# Reading side chains at a LuxR regulator interface

How can a small helical protein cover a surface that mixes oily side chains, charged groups and exposed backbone? Nonpolar patches call for a close fit, while polar groups that lose their water need new partners. That is the problem posed by this site on a LuxR family transcriptional regulator from Alphaproteobacteria.

Target sequence: MPAASAPFQLTPTQIKVMRGVRSGQLNKQIAFELGIAEATVKAHMTALMRKLNVRNRTQVAIAAQEIALSGF

Starting minibinder, 75 residues: SRDLVRRIERIARYARNVLRNSPPGNPAGRELAGMLLDAMRNLIRRLAAEGYPREARRFARIYRRLMRRLRRMAQ

The two are predicted to dock like this:
């Protein structure tokens, strides 16, 4: 039986979280702009780090920067 | 240049990790991998334009392999 989806979604929201991290926003600021709880932002960060196989927020920001510089 | 090569290697690694760590049928994983691969393609084009066509061809082969894996994931 396949595992159920994680309690947070891998969505365009996670892309927006990446943009906020790249720009140096606090999790609270990201949560406010997206209309979601700060705990939800933290869960998206954890999922992004797992998918990218990186150890920290700074490495997520680097990935987000490369995406932005390439025209997204 | 050495800077472009390092950036291409890093974003290829990120894309490979997303493909490995995203279950089949995961739309957000596919979207993230697609965005990373689009960035990779653009950097490869810049590398070729800067006069490094041999290195760019090597990365293009890696890019095509990762794109095939992305397309299978979308099935």
């Amino acid at each position: 039986m396949p595992a159920a989806s994680a309690p947070f979604q891998l969505t365009p929201t996670q892309i927006k979280v990446m943009r906020g991290v790249r720009s140096g926003q606090l999790n609270k600021q990201i949560a406010f702009e997206l209309g979601i709880a700060e705990a939800t932002v933290k869960a998206h960060m954890t999922a992004l780090m797992r998918k990218l196989n990186v150890r920290n927020r700074t490495q997520v920001a680097i990935a987000a920067q490369e995406i932005a510089l390439s025209g997204f | 240049s050495r800077d472009l090569v390092r950036r291409i290697e890093r974003i290829a690694r990120y894309a490979r990790n997303v493909l490995r760590n995203s279950p089949p049928g995961n739309p957000a994983g596919r979207e993230l991998a697609g965005m990373l691969l689009d960035a990779m393609r653009n950097l490869i084009r810049r590398l070729a334009a800067e006069g490094y066509p041999r290195e760019a061809r090597r990365f293009a082969r890696i890019y095509r392999r990762l794109m095939r894996r992305l397309r299978r994931m979308a099935q």

Every structure and every change in binding described here is computed rather than measured. Each variant is made from the best design so far and compared with it. Mutations are always in the binder, and target residues are marked as such.

## P to A at position 23, N to F at position 26

Problem: In a binder loop, P23 has no lasting target contact and N26 grazes target K51. What happens with alanine and phenylalanine in their places?

Solution: The variant is predicted to bind more weakly and is set aside. It has no reliable placement on the target. Losing proline's rigidity or exposing an oily ring may unsettle the loop, but the two effects cannot be separated.

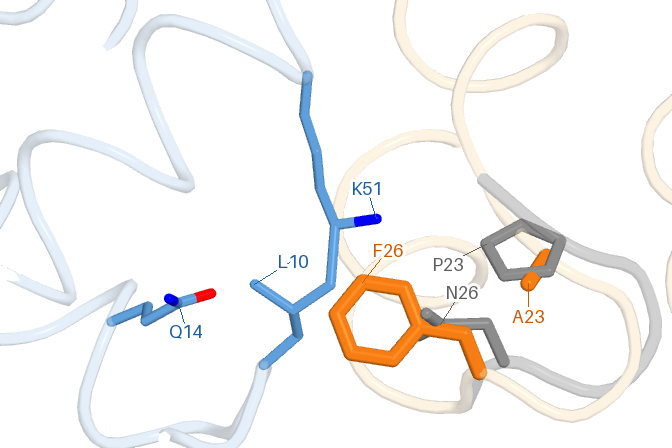
P to A at position 23 and N to F at position 26, overlaid on the earlier pose, with old side chains gray, new ones orange and target L10, Q14 and K51 blue. Here and below, any dashes link polar atoms that lie close in one sampled model; a bond that most other predictions lack is treated as absent in the text.

## E to G at position 31

Problem: E31, in helix 2, makes no consistent contact with the target. Does removing its side chain matter?

Solution: The variant is predicted to bind more tightly, and G31 is carried forward. Glycine lightly touches target F8, Q9 and L10, so the missing bulk may let the helix approach this target loop.

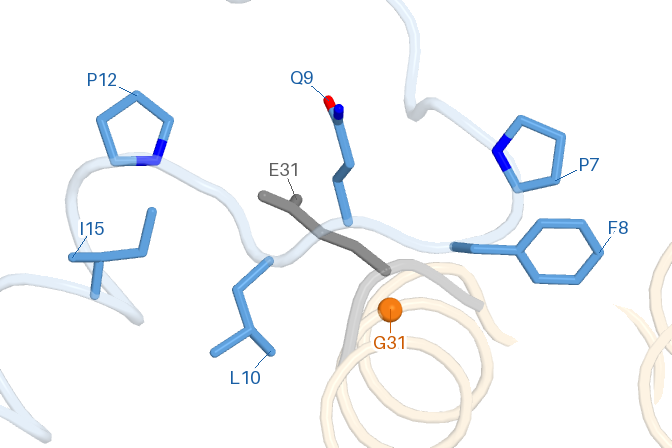
E to G at position 31, with target F8, Q9 and L10.

## N to L at position 17, L to F at position 36

Problem: N17, in helix 1, lies against target L52 and N53 and hydrogen-bonds to the backbone of the former. L36, in helix 2, rests on target I67. How do leucine and phenylalanine fare there?

Solution: Predicted binding is much weaker, and both mutations are dropped. No dependable pose emerges. Leucine's side chain cannot make the hydrogen bond and phenylalanine may crowd its neighbours, so either could be responsible.

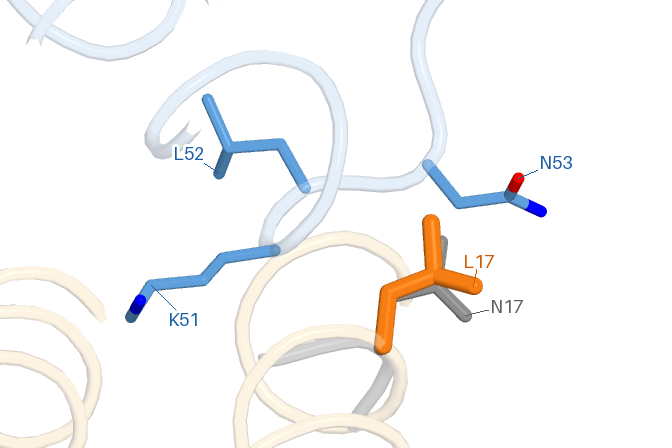
N to L at position 17, overlaid on the earlier pose, with target K51, L52 and N53.

## A to G at position 39

Problem: A39, in helix 2, only brushes target E66, I67 and S70. What does deleting its methyl group do?

Solution: The variant is predicted to bind much more weakly, so alanine stays. The binding arrangement becomes uncertain. Glycine may loosen the middle of the helix or empty a space that the methyl fits.

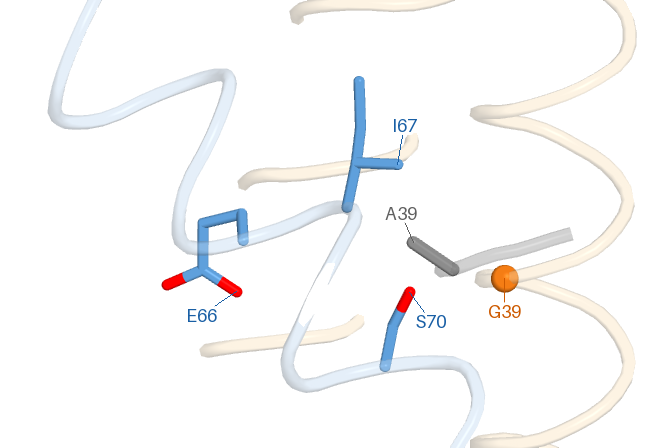
A to G at position 39, with target E66, I67 and S70.

## I to L at position 11

Problem: I11, in helix 1, sits against target E66. Does its isomer leucine behave differently?

Solution: This variant is predicted to bind much more tightly and becomes the best design so far. L11 still meets target E66, while the backbone of binder A28 gains a hydrogen bond to target Q14. The local contact does not explain the gain. Leucine branches farther from the backbone and generally suits helices better, which may help seat the binder.

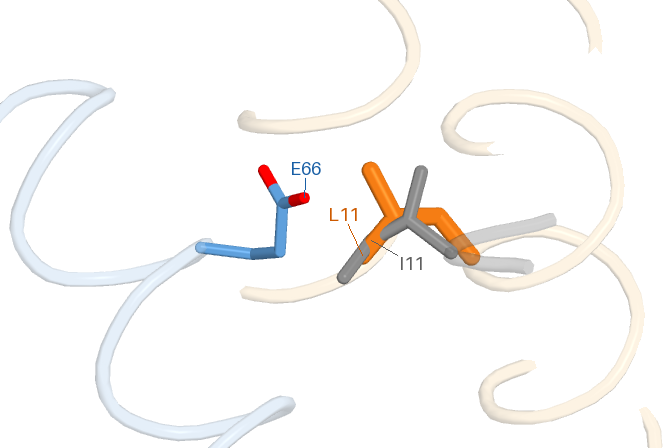
I to L at position 11, with target E66.

## P to S at position 27

Problem: P27, early in helix 2, has no regular partner on the target. What follows from serine here?

Solution: Binding is predicted to weaken, and proline is retained. Serine also lacks a lasting contact. Binder N26 gains a hydrogen bond to target K51, but the one from binder A28 to target Q14 disappears. Proline may hold this end of the helix in a useful shape.

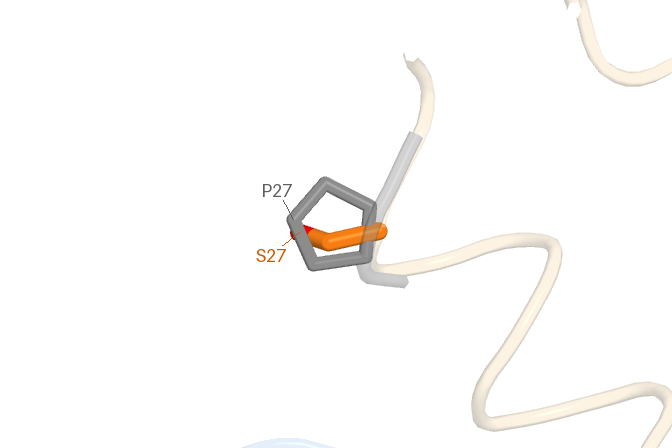
P to S at position 27, with no target residue near enough to draw.

## A to D at position 39

Problem: A39 now lightly touches target E66 and S70. How does a larger, negatively charged side chain compare?

Solution: The variant is predicted to bind much more weakly and is discarded. It cannot be placed with confidence, though repulsion from target E66 is plausible. Glycine and aspartate also both form helices less readily than alanine, which could account for both results.

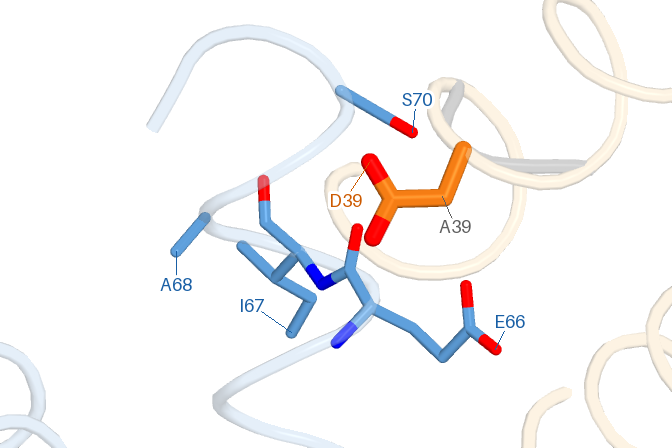
A to D at position 39, overlaid on the earlier pose, with target E66, I67 and S70.

## G to I at position 31

Problem: G31 skims target F8, Q9 and L10. What happens when a hydrophobic side chain faces this partly oily loop?

Solution: Much weaker binding is predicted, so glycine remains. I31 packs against target L10, but binder L32 loses its packing with target L10 and K51, and binder A28 loses its bond to target Q14. The added bulk appears to displace its neighbours.

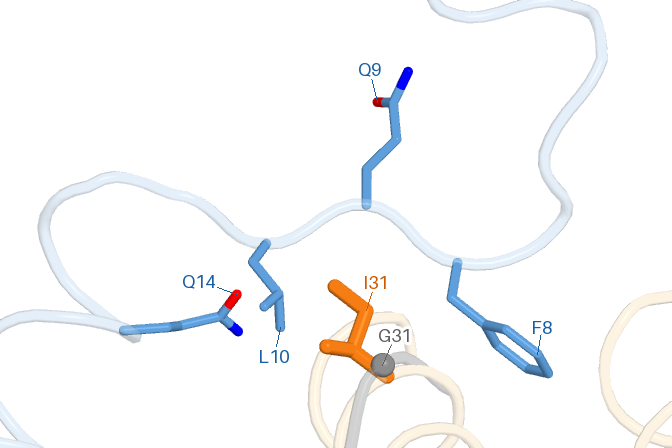
G to I at position 31, with target F8, Q9, L10 and Q14.

## D to N at position 38

Problem: D38, in helix 2, makes glancing contact with target S70. What is the effect of a neutral amide of similar shape?

Solution: The variant is predicted to bind more tightly, and N38 joins the design. Its contact with target S70 is just as light, so contacts offer no explanation. Removing a negative charge may lower the cost of shedding water near the target.

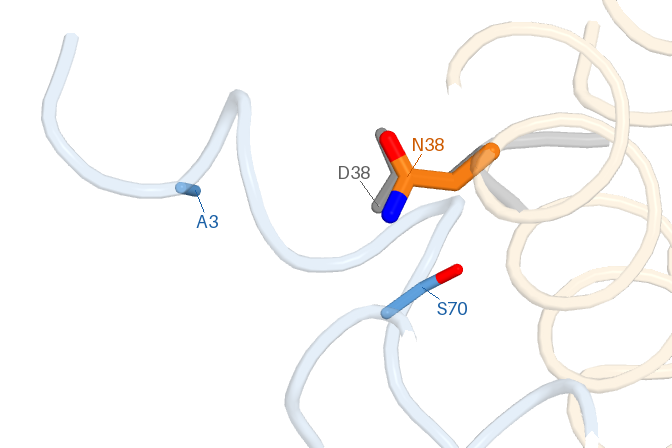
D to N at position 38, with target A3 and S70.

## N to Y at position 21

Problem: N21, in helix 1, hydrogen-bonds to the backbone of target R50 and K51 and leans on the latter. How does tyrosine compare?

Solution: With tyrosine, the design is predicted to bind much more weakly, and N21 is kept. Y21 lies against target N53 without those backbone bonds, and binder N42 loses its hydrogen bond to target S70. A short amide probably meets this backbone in a way that a long aromatic side chain cannot.

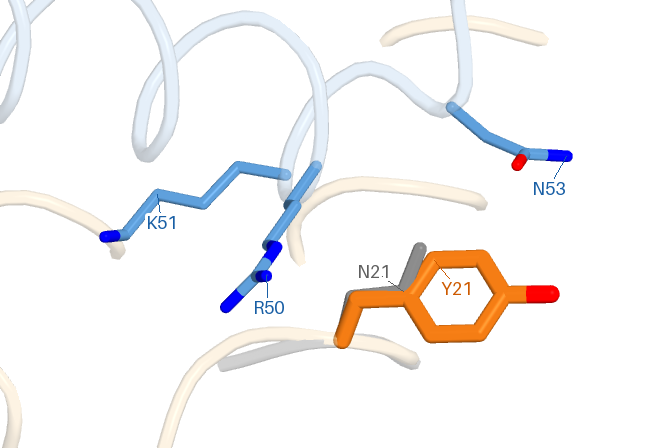
N to Y at position 21, with target R50, K51 and N53.

## R to L at position 30

Problem: R30, in helix 2, just reaches target P7. Does trading its charge for a nonpolar side chain change binding?

Solution: Predicted binding is about the same, and the mutation is not carried forward. L30 and binder A74 both gain packing against target F8, while binder N42 shifts its hydrogen bond to the backbone of target S70. Extra contacts need not bring a net gain.

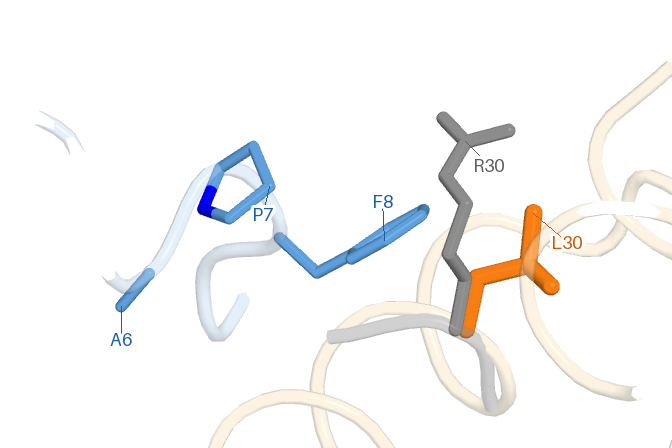
R to L at position 30, with target A6, P7 and F8.

## N to E at position 26, G to Q at position 31

Problem: Loop residue N26 grazes target K51, and G31 brushes target P7 through L10. What do glutamate and glutamine do together?

Solution: The variant is predicted to bind more weakly, and neither mutation is kept. E26 forms a salt bridge with target K51 and Q31 meets target I15. However, binder A28 and L32 lose the same contacts as with isoleucine at position 31. That suggests bulk there is again the trouble, although this pair does not isolate it.

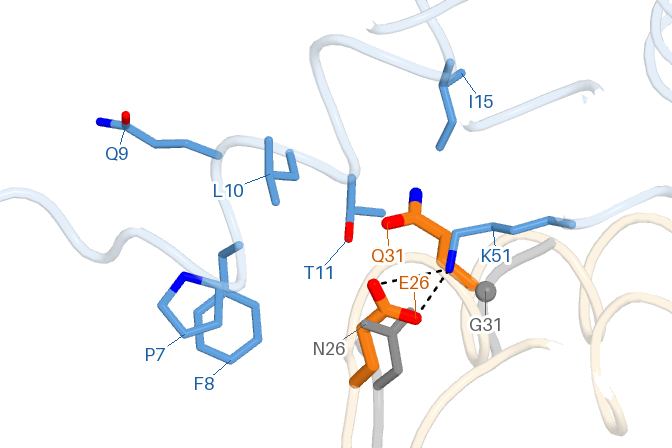
N to E at position 26 and G to Q at position 31, with target L10, I15 and K51.

## N to G at position 21, M to F at position 35

Problem: N21 bonds to the backbone of target R50 and K51, while M35, in helix 2, nestles against target L10, I67 and F72. What if the first loses its side chain and the second becomes aromatic?

Solution: The pair is predicted to bind much more weakly and is left behind. There is no trustworthy pose to inspect. Glycine removes the bonding amide and a rigid ring may fit poorly where methionine bends, but their shares are unknown.

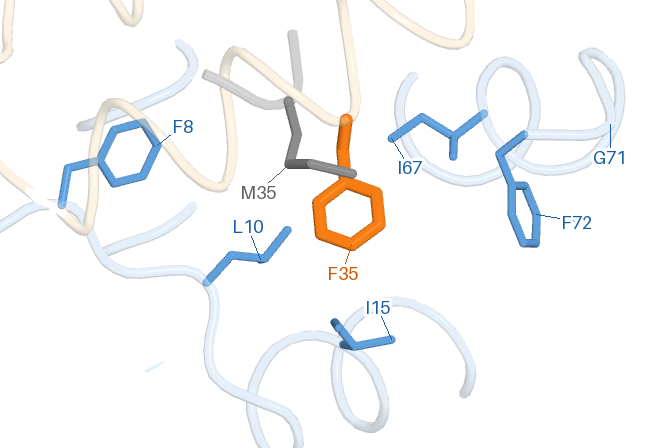
M to F at position 35, with target L10, I67 and F72.

## Y to F at position 14

Problem: Y14, in helix 1, covers target L52, V54 and A63. Does its hydroxyl matter on this nonpolar patch?

Solution: Without it, the design is predicted to bind more weakly, so the mutation is dropped. F14 touches the same residues, leaving the loss unexplained by its contacts. The hydroxyl may add useful reach or polarity at the patch's edge.

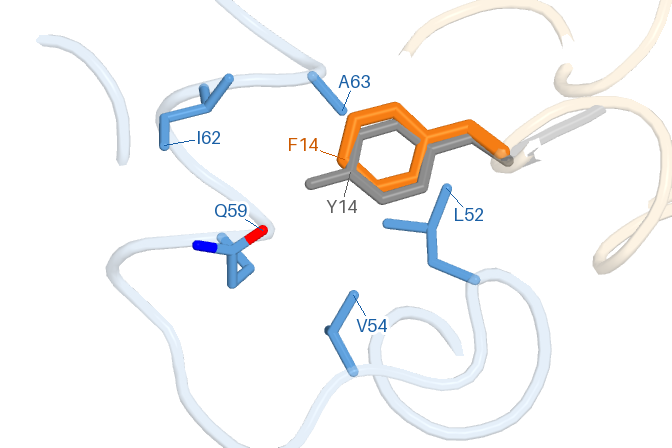
Y to F at position 14, with target L52, V54 and A63.

## Y to S at position 14

Problem: The ring of Y14 lies on target L52, V54 and A63. What happens with serine, which has a hydroxyl but no ring?

Solution: Binding is predicted to be much weaker, and serine is rejected. The binder has no convincing placement. Serine is probably too small and polar to cover the patch.

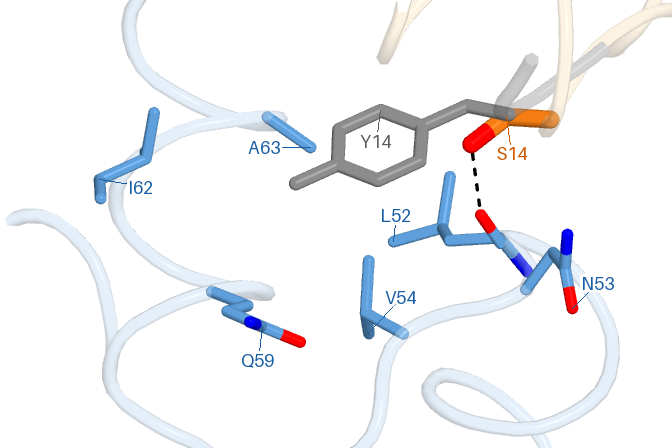
Y to S at position 14, with target L52, V54 and A63.

## N to A at position 42

Problem: N42, in helix 2, hydrogen-bonds to target S70. What results from trimming it to alanine?

Solution: The variant is predicted to bind about as tightly as before, and N42 stays. A42 only brushes target S70, while binder R7 gains packing against target E66. The hydrogen bond may be worth little more than one to water, or its loss may be offset.

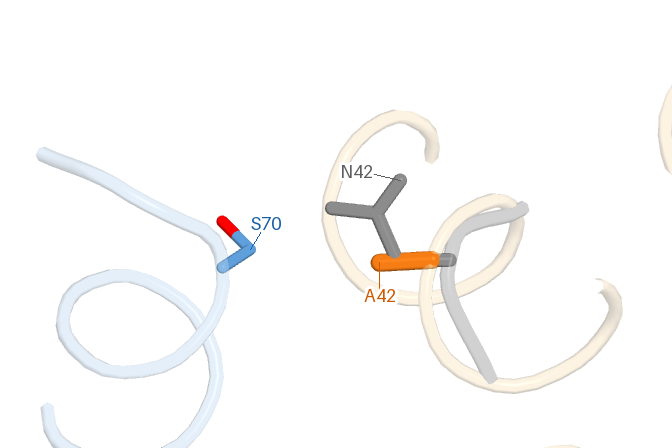
N to A at position 42, with target S70.

## R to I at position 7

Problem: R7, in helix 1, forms a salt bridge with target E66. How does an uncharged, branched side chain fare?

Solution: The variant is predicted to bind much more weakly, so arginine is retained. Its pose is unresolved. Isoleucine cannot pair with the target's carboxylate, making the lost charge attraction a likely cause.

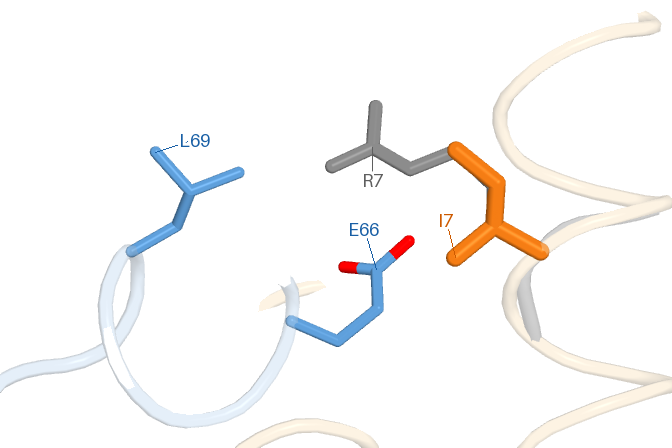
R to I at position 7, overlaid on the earlier pose, with target E66 and L69.

## Y to W at position 14, M to A at position 35

Problem: Y14 rests on target L52, V54 and A63, and M35 on target L10, I67 and F72. What comes of enlarging one and shrinking the other?

Solution: The variant is predicted to bind more tightly, and both mutations are kept. W14 retains tyrosine's partners and adds target I62, against which binder R10 no longer packs. A35 still meets target L10 and I67, and binder R71 gains packing with target F8. The broader ring may cover its patch better, and alanine may ease the fit of helix 2, but neither can be credited alone.

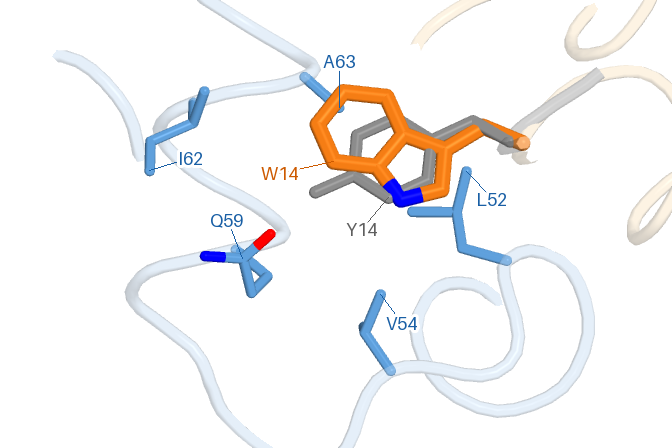
Y to W at position 14, with target L52, V54, I62 and A63.

## What this target wants from a binder

The best design overall carries I to L at position 11, Y to W at position 14, E to G at position 31, M to A at position 35 and D to N at position 38. It is predicted to bind much more tightly than the start, with a confidently modelled interface.

Final sequence: SRDLVRRIERLARWARNVLRNSPPGNPAGRGLAGALLNAMRNLIRRLAAEGYPREARRFARIYRRLMRRLRRMAQ

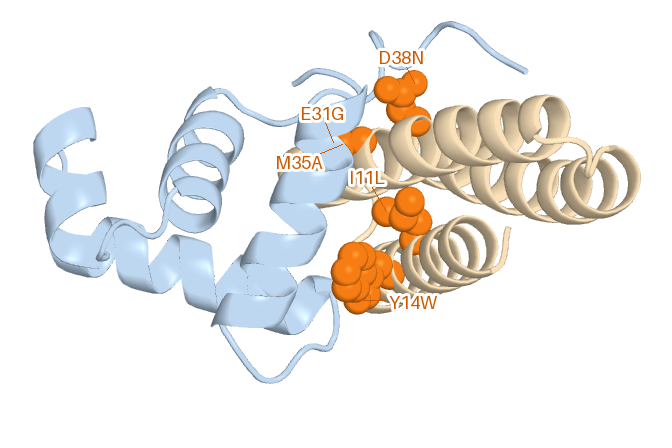
The whole final complex, with the target pale blue, the binder pale orange and side chains that differ from the start as orange spheres.

On helix 1, the predictions favor arginine at position 7, paired with target E66 alongside binder R10, and leucine at position 11. They favor a large aromatic at position 14 over target L52, V54 and A63: tyrosine, or tryptophan together with alanine at position 35. Asparagines at positions 17 and 21 bond to the backbone of target R50 through L52, with clearer evidence for position 21.

On helix 2, they favor proline at position 27, glycine at 31, a neutral amide at 38 and alanine at 39. Binder L32, A35 and L36 cover a nonpolar surface that includes target L10, L52 and I67, while the backbone of binder A28 bonds to target Q14. From helix 3, binder M67, L70, R71 and A74 gather around target F8.

Positions 30 and 42 tolerate the mutations tried. The predictions argue against adding bulk at position 31, placing glycine or aspartate at 39, shrinking the aromatic at 14, or giving up the charge at 7 or the amide at 21.